Researcher: How does a binder grip a surface where small greasy patches lie among many acidic side chains? That is the problem on this FMN-binding, pyridoxamine 5'-phosphate oxidase-related protein from Euryarchaeota.

The target sequence is MVKMPTEVRETLEKQWPIPFATASTEGKPNVVFMGILKVKDDETLVFADNFFNKTAANLAENPWASVVCWSKDPRSSYQIKGRVAFAEEGPIFEEMAESVRARKPDLQMRRAVIFKVEEIYEANSGPTAGDRIV

The starting nanobody, numbered sequentially like the target, is EVQLQASGGGFVQPGGSLRLSCAASGATSKIISMGWFRQAPGKEREFVSAIIILGGTTHYYADSVKGRFTISRDNSKNTVYLQMNSLRAEDTATYYCAWSDLSSSTRIKTYWGQGTQVTVSS

Modeller: Every structure and outcome here is computed, and none is measured. The binder's CDR3 initially pairs with the target strand at F86, while its CDR1, CDR2 and framework surround the target helix beginning at P91.

Researcher: How does the first round's edit, S33->L, affect recognition of the target?

Modeller: Predicted recognition suffers. S33, in CDR1, lies against the target's P91 and I92. Leucine leaves no dependable pose, perhaps because it needs more room. The start remains the working design.

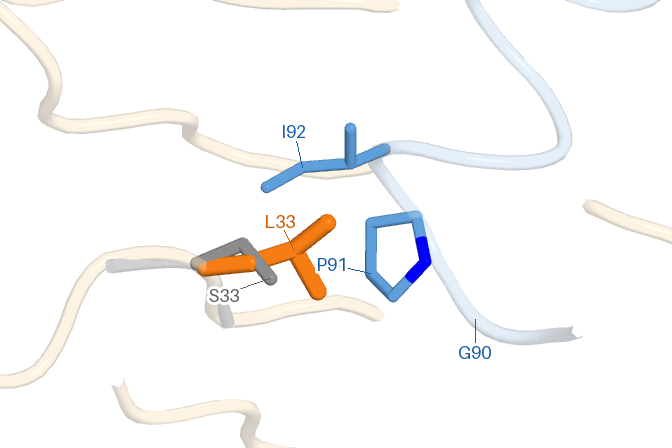
S33->L overlaid on the earlier pose near target P91 and I92, with the old side chain gray, the new orange and target residues blue. The close-ups each come from a single predicted structure, whose polar contacts are dashed; a bond that most other predictions lack is treated as absent in the text.

Researcher: Would I52->V with G55->V make a stronger or weaker binder?

Modeller: Weaker, by prediction. In CDR2, I52 touches the target's P91, I92 and E95, and the G55 backbone hydrogen-bonds to target D41. The variant has no reliable placement, and neither edit can be singled out. Both are dropped.

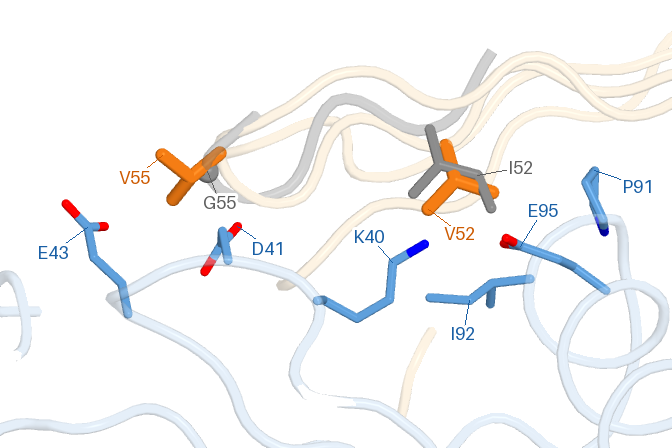
I52->V and G55->V near target D41, P91, I92 and E95.

Researcher: How would T110->N fare against the working design?

Modeller: Likely on par. T110, in CDR3, rests on target E89, and asparagine hydrogen-bonds to that residue's backbone instead. The binder's R45 gains a salt bridge to E89 while its W112 loses contact there. The exchange seems to cancel out, and T110 stays.

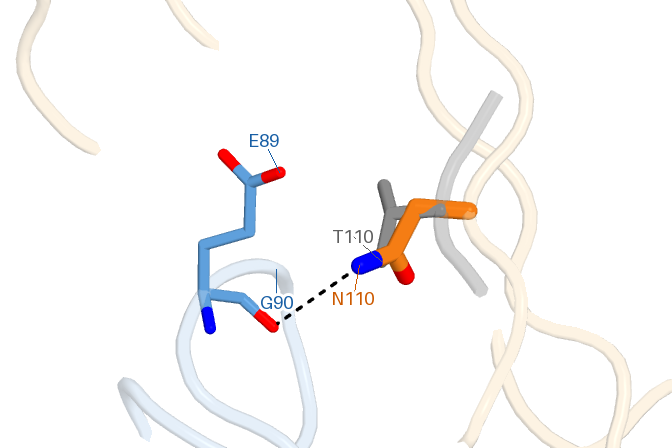
T110->N beside target E89 and G90.

Researcher: Does I108->F hurt or help binding?

Modeller: It is predicted to hurt. This CDR3 isoleucine covers the target's A85, F86, A87 and I114 and pairs with the F86 backbone. With phenylalanine the pose is uncertain. A rigid ring may fit poorly over that strand, so isoleucine stays.

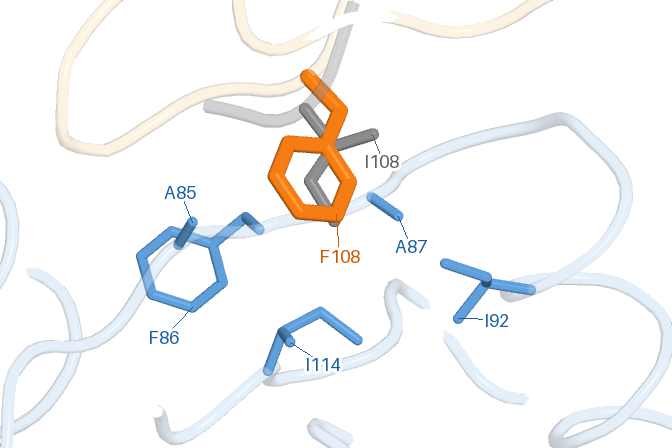
I108->F among target A85, F86, A87 and I114.

Researcher: Would I52->L with T106->N be a step backward?

Modeller: Yes, modelled binding worsens, and neither is kept. I52 meets the target helix, and T106 in CDR3 pairs with the backbone of target F86. Threonine generally suits strands better than asparagine, but without a trustworthy pose either edit could be responsible.

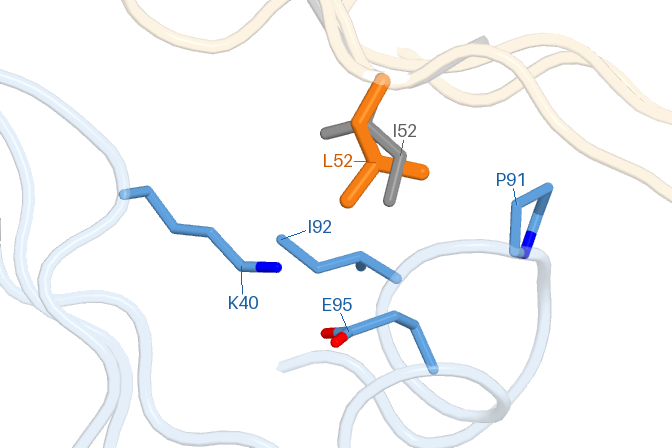
I52->L near target P91, I92 and E95.

Researcher: Do S104->L and S105->Q weaken the interaction?

Modeller: Yes, in the prediction, so both are discarded. In CDR3, S104 has no lasting contact and S105 only grazes the target's V84, A85 and K116. The variant finds no settled pose, which such sparse contacts do not explain.

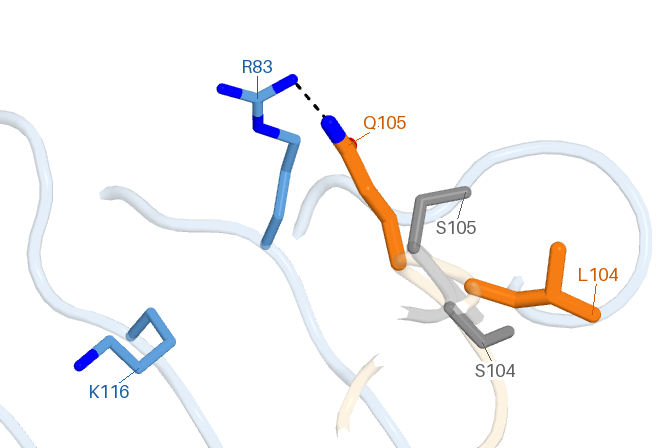
S104->L and S105->Q near target R83 and K116.

Researcher: What do G35->I and L54->V do to recognition?

Modeller: It is expected to suffer, and both are set aside. G35 in CDR1 brushes target P91, while L54 in CDR2 rests on target T44 and I114. No clear pose emerges. Added bulk at 35 or lost reach at 54 could be the cause.

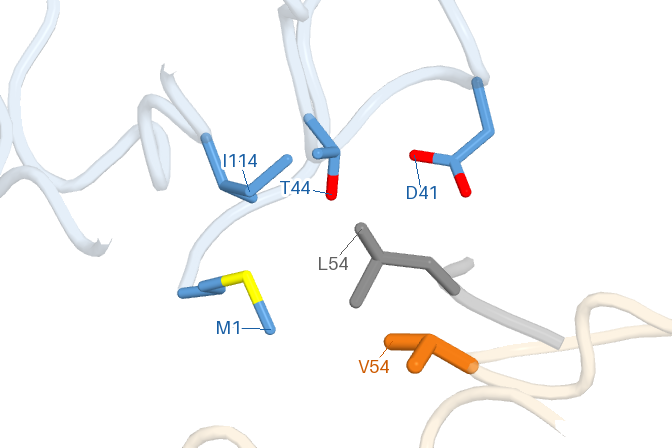
L54->V overlaid on the earlier pose near target T44 and I114.

Researcher: Is the binder stronger or weaker with I52->L and S104->G?

Modeller: Computed to be weaker, with no dependable pose, so the working design stands. Leucine might disturb the fit of I52 against the target helix, or glycine might loosen CDR3 at a position without steady contacts. This round cannot separate them.

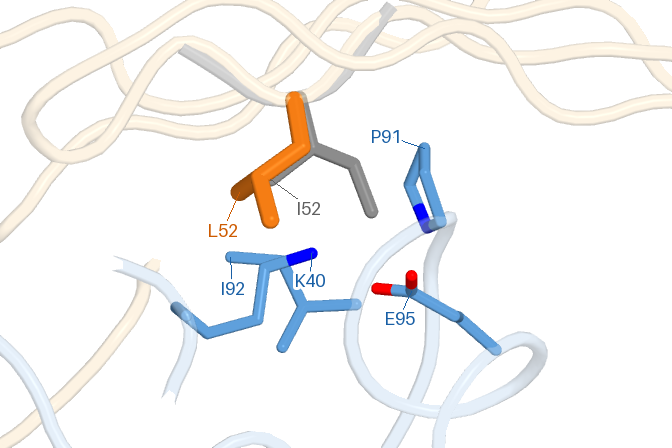
I52->L overlaid on the earlier pose near target P91, I92 and E95.

Researcher: How would G55->I alone compare?

Modeller: Likely worse, and glycine stays. The G55 backbone bonds to target D41, whereas the variant cannot be placed with confidence. Glycine allows backbone angles that larger residues resist, and this loop may need them.

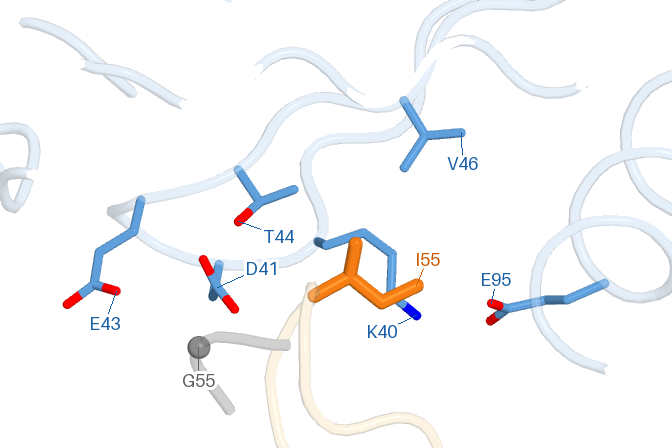
G55->I overlaid on the earlier pose near target K40, D41 and E43.

Researcher: Does S100->D hurt or help?

Modeller: It helps greatly in the prediction and enters the working design. S100, in CDR3, only skims target P91. Aspartate sits against target G90 and I92 and hydrogen-bonds to the I92 backbone. The first turn of a helix has unpaired backbone NH groups, so a carboxylate plausibly caps it, even on an acidic surface. The binder's A98 also gains target P91 and its L54 gains target K40, while S33 leaves I92.

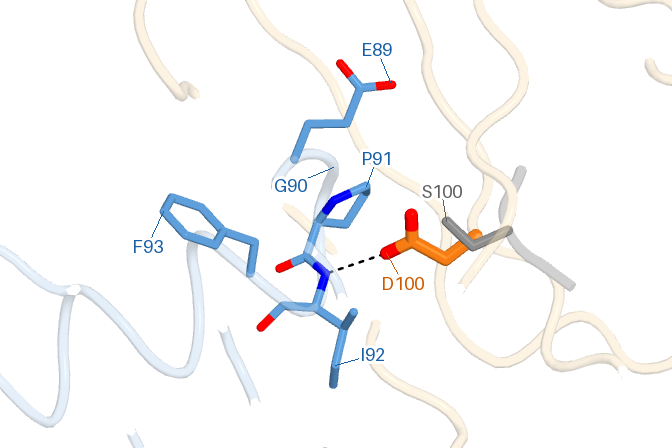
S100->D beside target G90, P91 and I92.

Researcher: Would I52->R with I53->K be a step backward?

Modeller: No, a predicted step forward, and both are carried on. R52 gives up isoleucine's contact with target P91, keeps I92 and E95, and forms salt bridges to target D41 and E95. Its neighbour at 53 makes no steady contact before or after, and the binder's L54 slips off target K40 and T44. Charge pairing by arginine is the likely benefit, though it is not isolated.

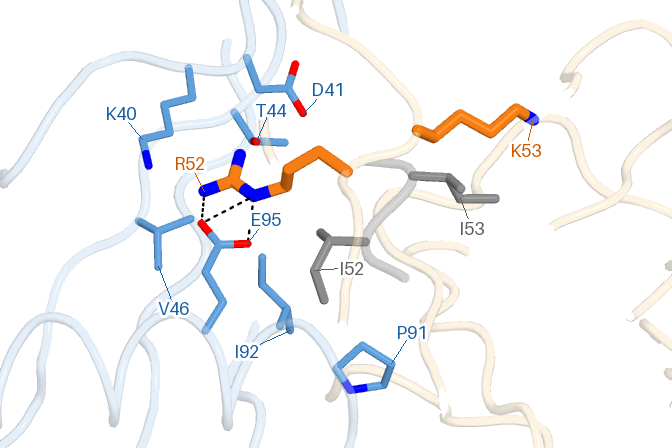
I52->R and I53->K near target D41, I92 and E95.

Researcher: Do T106->V and T110->L weaken the interaction?

Modeller: Yes, the modelled interaction is far weaker, and both threonines stay. V106 keeps the backbone pairing with target F86, and L110 touches target G90 as well as E89. However, the binder's R52 loses its bridge to D41, and D100 comes off G90. Leucine may intrude beside the helix cap, but the edits are not separated.

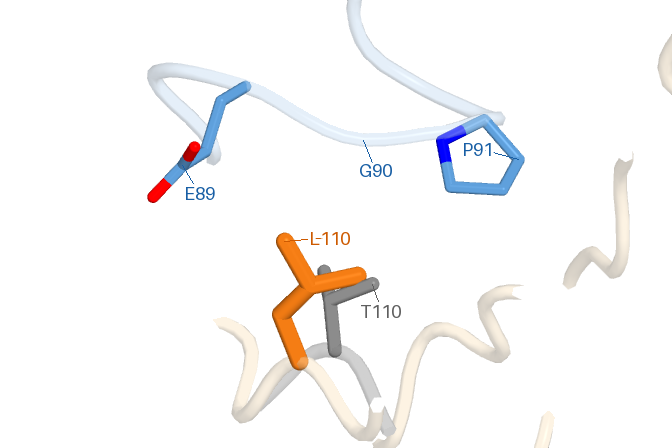
T110->L beside target E89, G90 and P91.

Researcher: How is recognition affected by A50->V with G55->W?

Modeller: Predicted recognition suffers badly, so neither is retained. In CDR2, V50 adds target E95 to alanine's contact with P91. G55 by now only grazes target K40, and tryptophan reaches D42. But the binder's R52 loses D41 and I92 and lands near the target's K38 and K40, where repulsion probably outweighs the new packing.

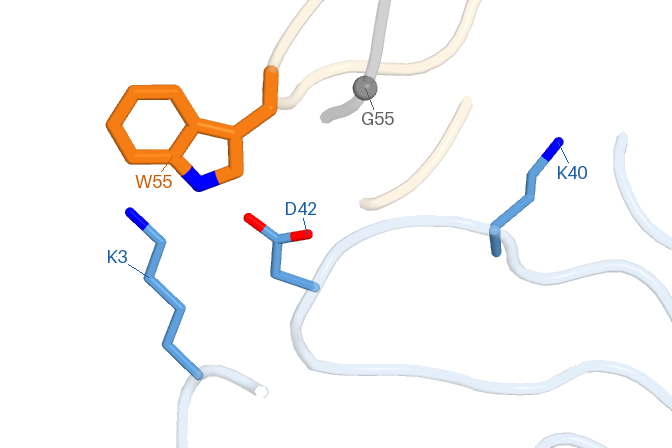
G55->W near target K3, K40 and D42.

Researcher: Stronger or weaker with G35->Y and I108->F?

Modeller: Much weaker, by prediction, with no credible pose, and both are dropped. G35 lies close to target P91 and I108 covers the target strand, so either ring could crowd the interface. I108->F is already unfavorable alone, which leaves tyrosine's share unknown.

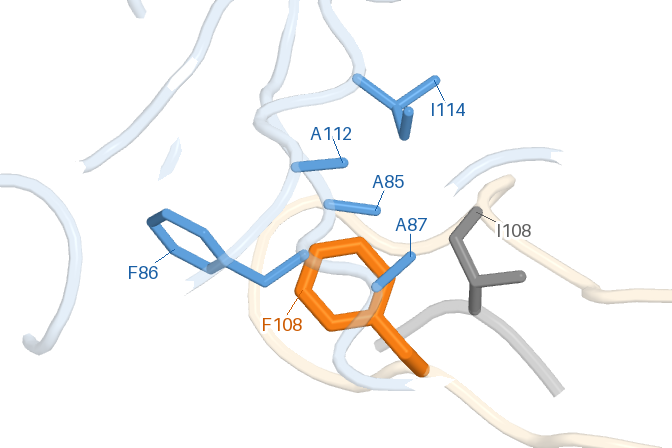
I108->F overlaid on the earlier pose near target F86, A87 and I114.

Researcher: How would S29->F with G56->E fare?

Modeller: Likely better, and both join the working design. Neither S29 in CDR1 nor G56 in CDR2 has a steady contact at this stage. F29 still has none, and E56 just brushes target K40. The binder's R52 loses its bridge to E95 and gains a hydrogen bond to T44. Its F47 and Y60 gain target E95 and E98 respectively, while A50 leaves P91 and I108 leaves A85. These shifts do not clearly explain the gain.

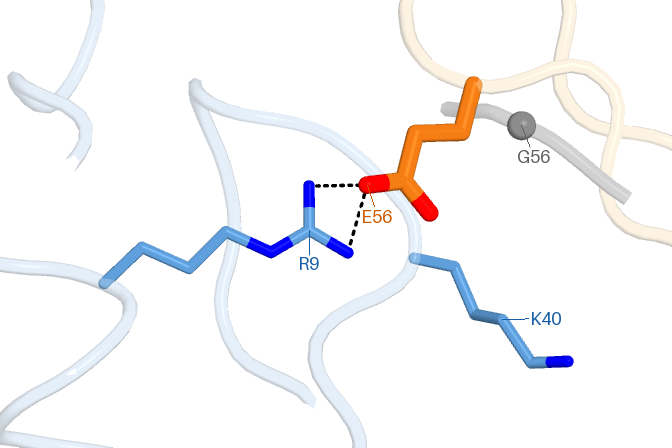
G56->E near target R9 and K40.

Researcher: Does S33->N hurt or help?

Modeller: It hurts in the model, and serine stays. S33 now lightly touches target P91 and I92. Asparagine hydrogen-bonds to target K40, but the binder's R52 loses its links to D41 and T44. Together with the leucine result, this suggests position 33 should stay small.

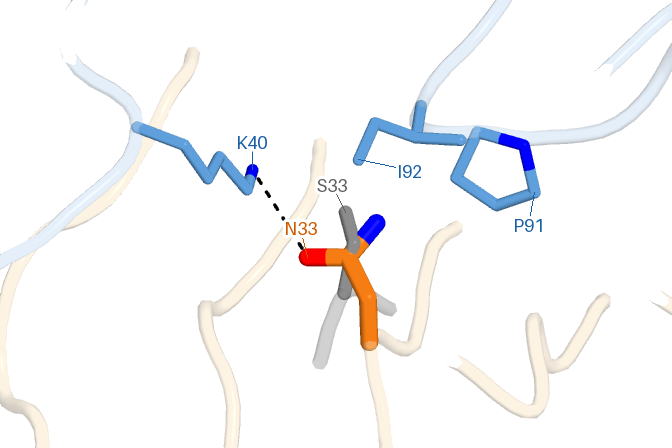
S33->N near target K40, P91 and I92.

Researcher: Which design is best overall?

Modeller: The one carrying S29->F, I52->R, I53->K, G56->E and S100->D, predicted to be far better than the start, with a confident interface.

Its sequence is EVQLQASGGGFVQPGGSLRLSCAASGATFKIISMGWFRQAPGKEREFVSAIRKLGETTHYYADSVKGRFTISRDNSKNTVYLQMNSLRAEDTATYYCAWDDLSSSTRIKTYWGQGTQVTVSS

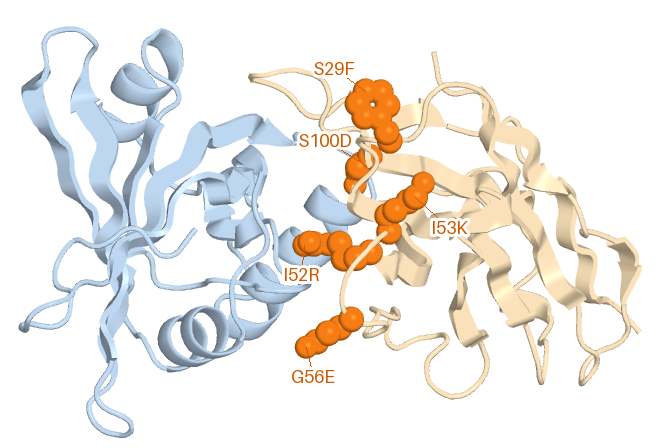
The final complex, with the target pale blue, the binder pale orange and side chains changed from the start as orange spheres.

Researcher: What does this target want from a binder?

Modeller: The predictions favor aspartate at binder position 100 to cap the target helix at I92, the clearest single gain. Nonpolar and aromatic side chains at 32, 37, 47, 60 and 98 cover that helix. Arginine at 52 appears well suited to target D41 and T44. In CDR3, T106 and I108 pair with the target's F86 backbone, R107 meets E88, and L102 rests on M1 and K116. A small polar residue at 110 suits target E89.

They disfavor enlarging S33 or G55 and putting phenylalanine at 108. Bulk at 35 and greasier replacements for the threonines at 106 and 110 also look risky, on evidence from paired edits only. New contacts seem a poor trade whenever they pull the binder's R52 away from target D41.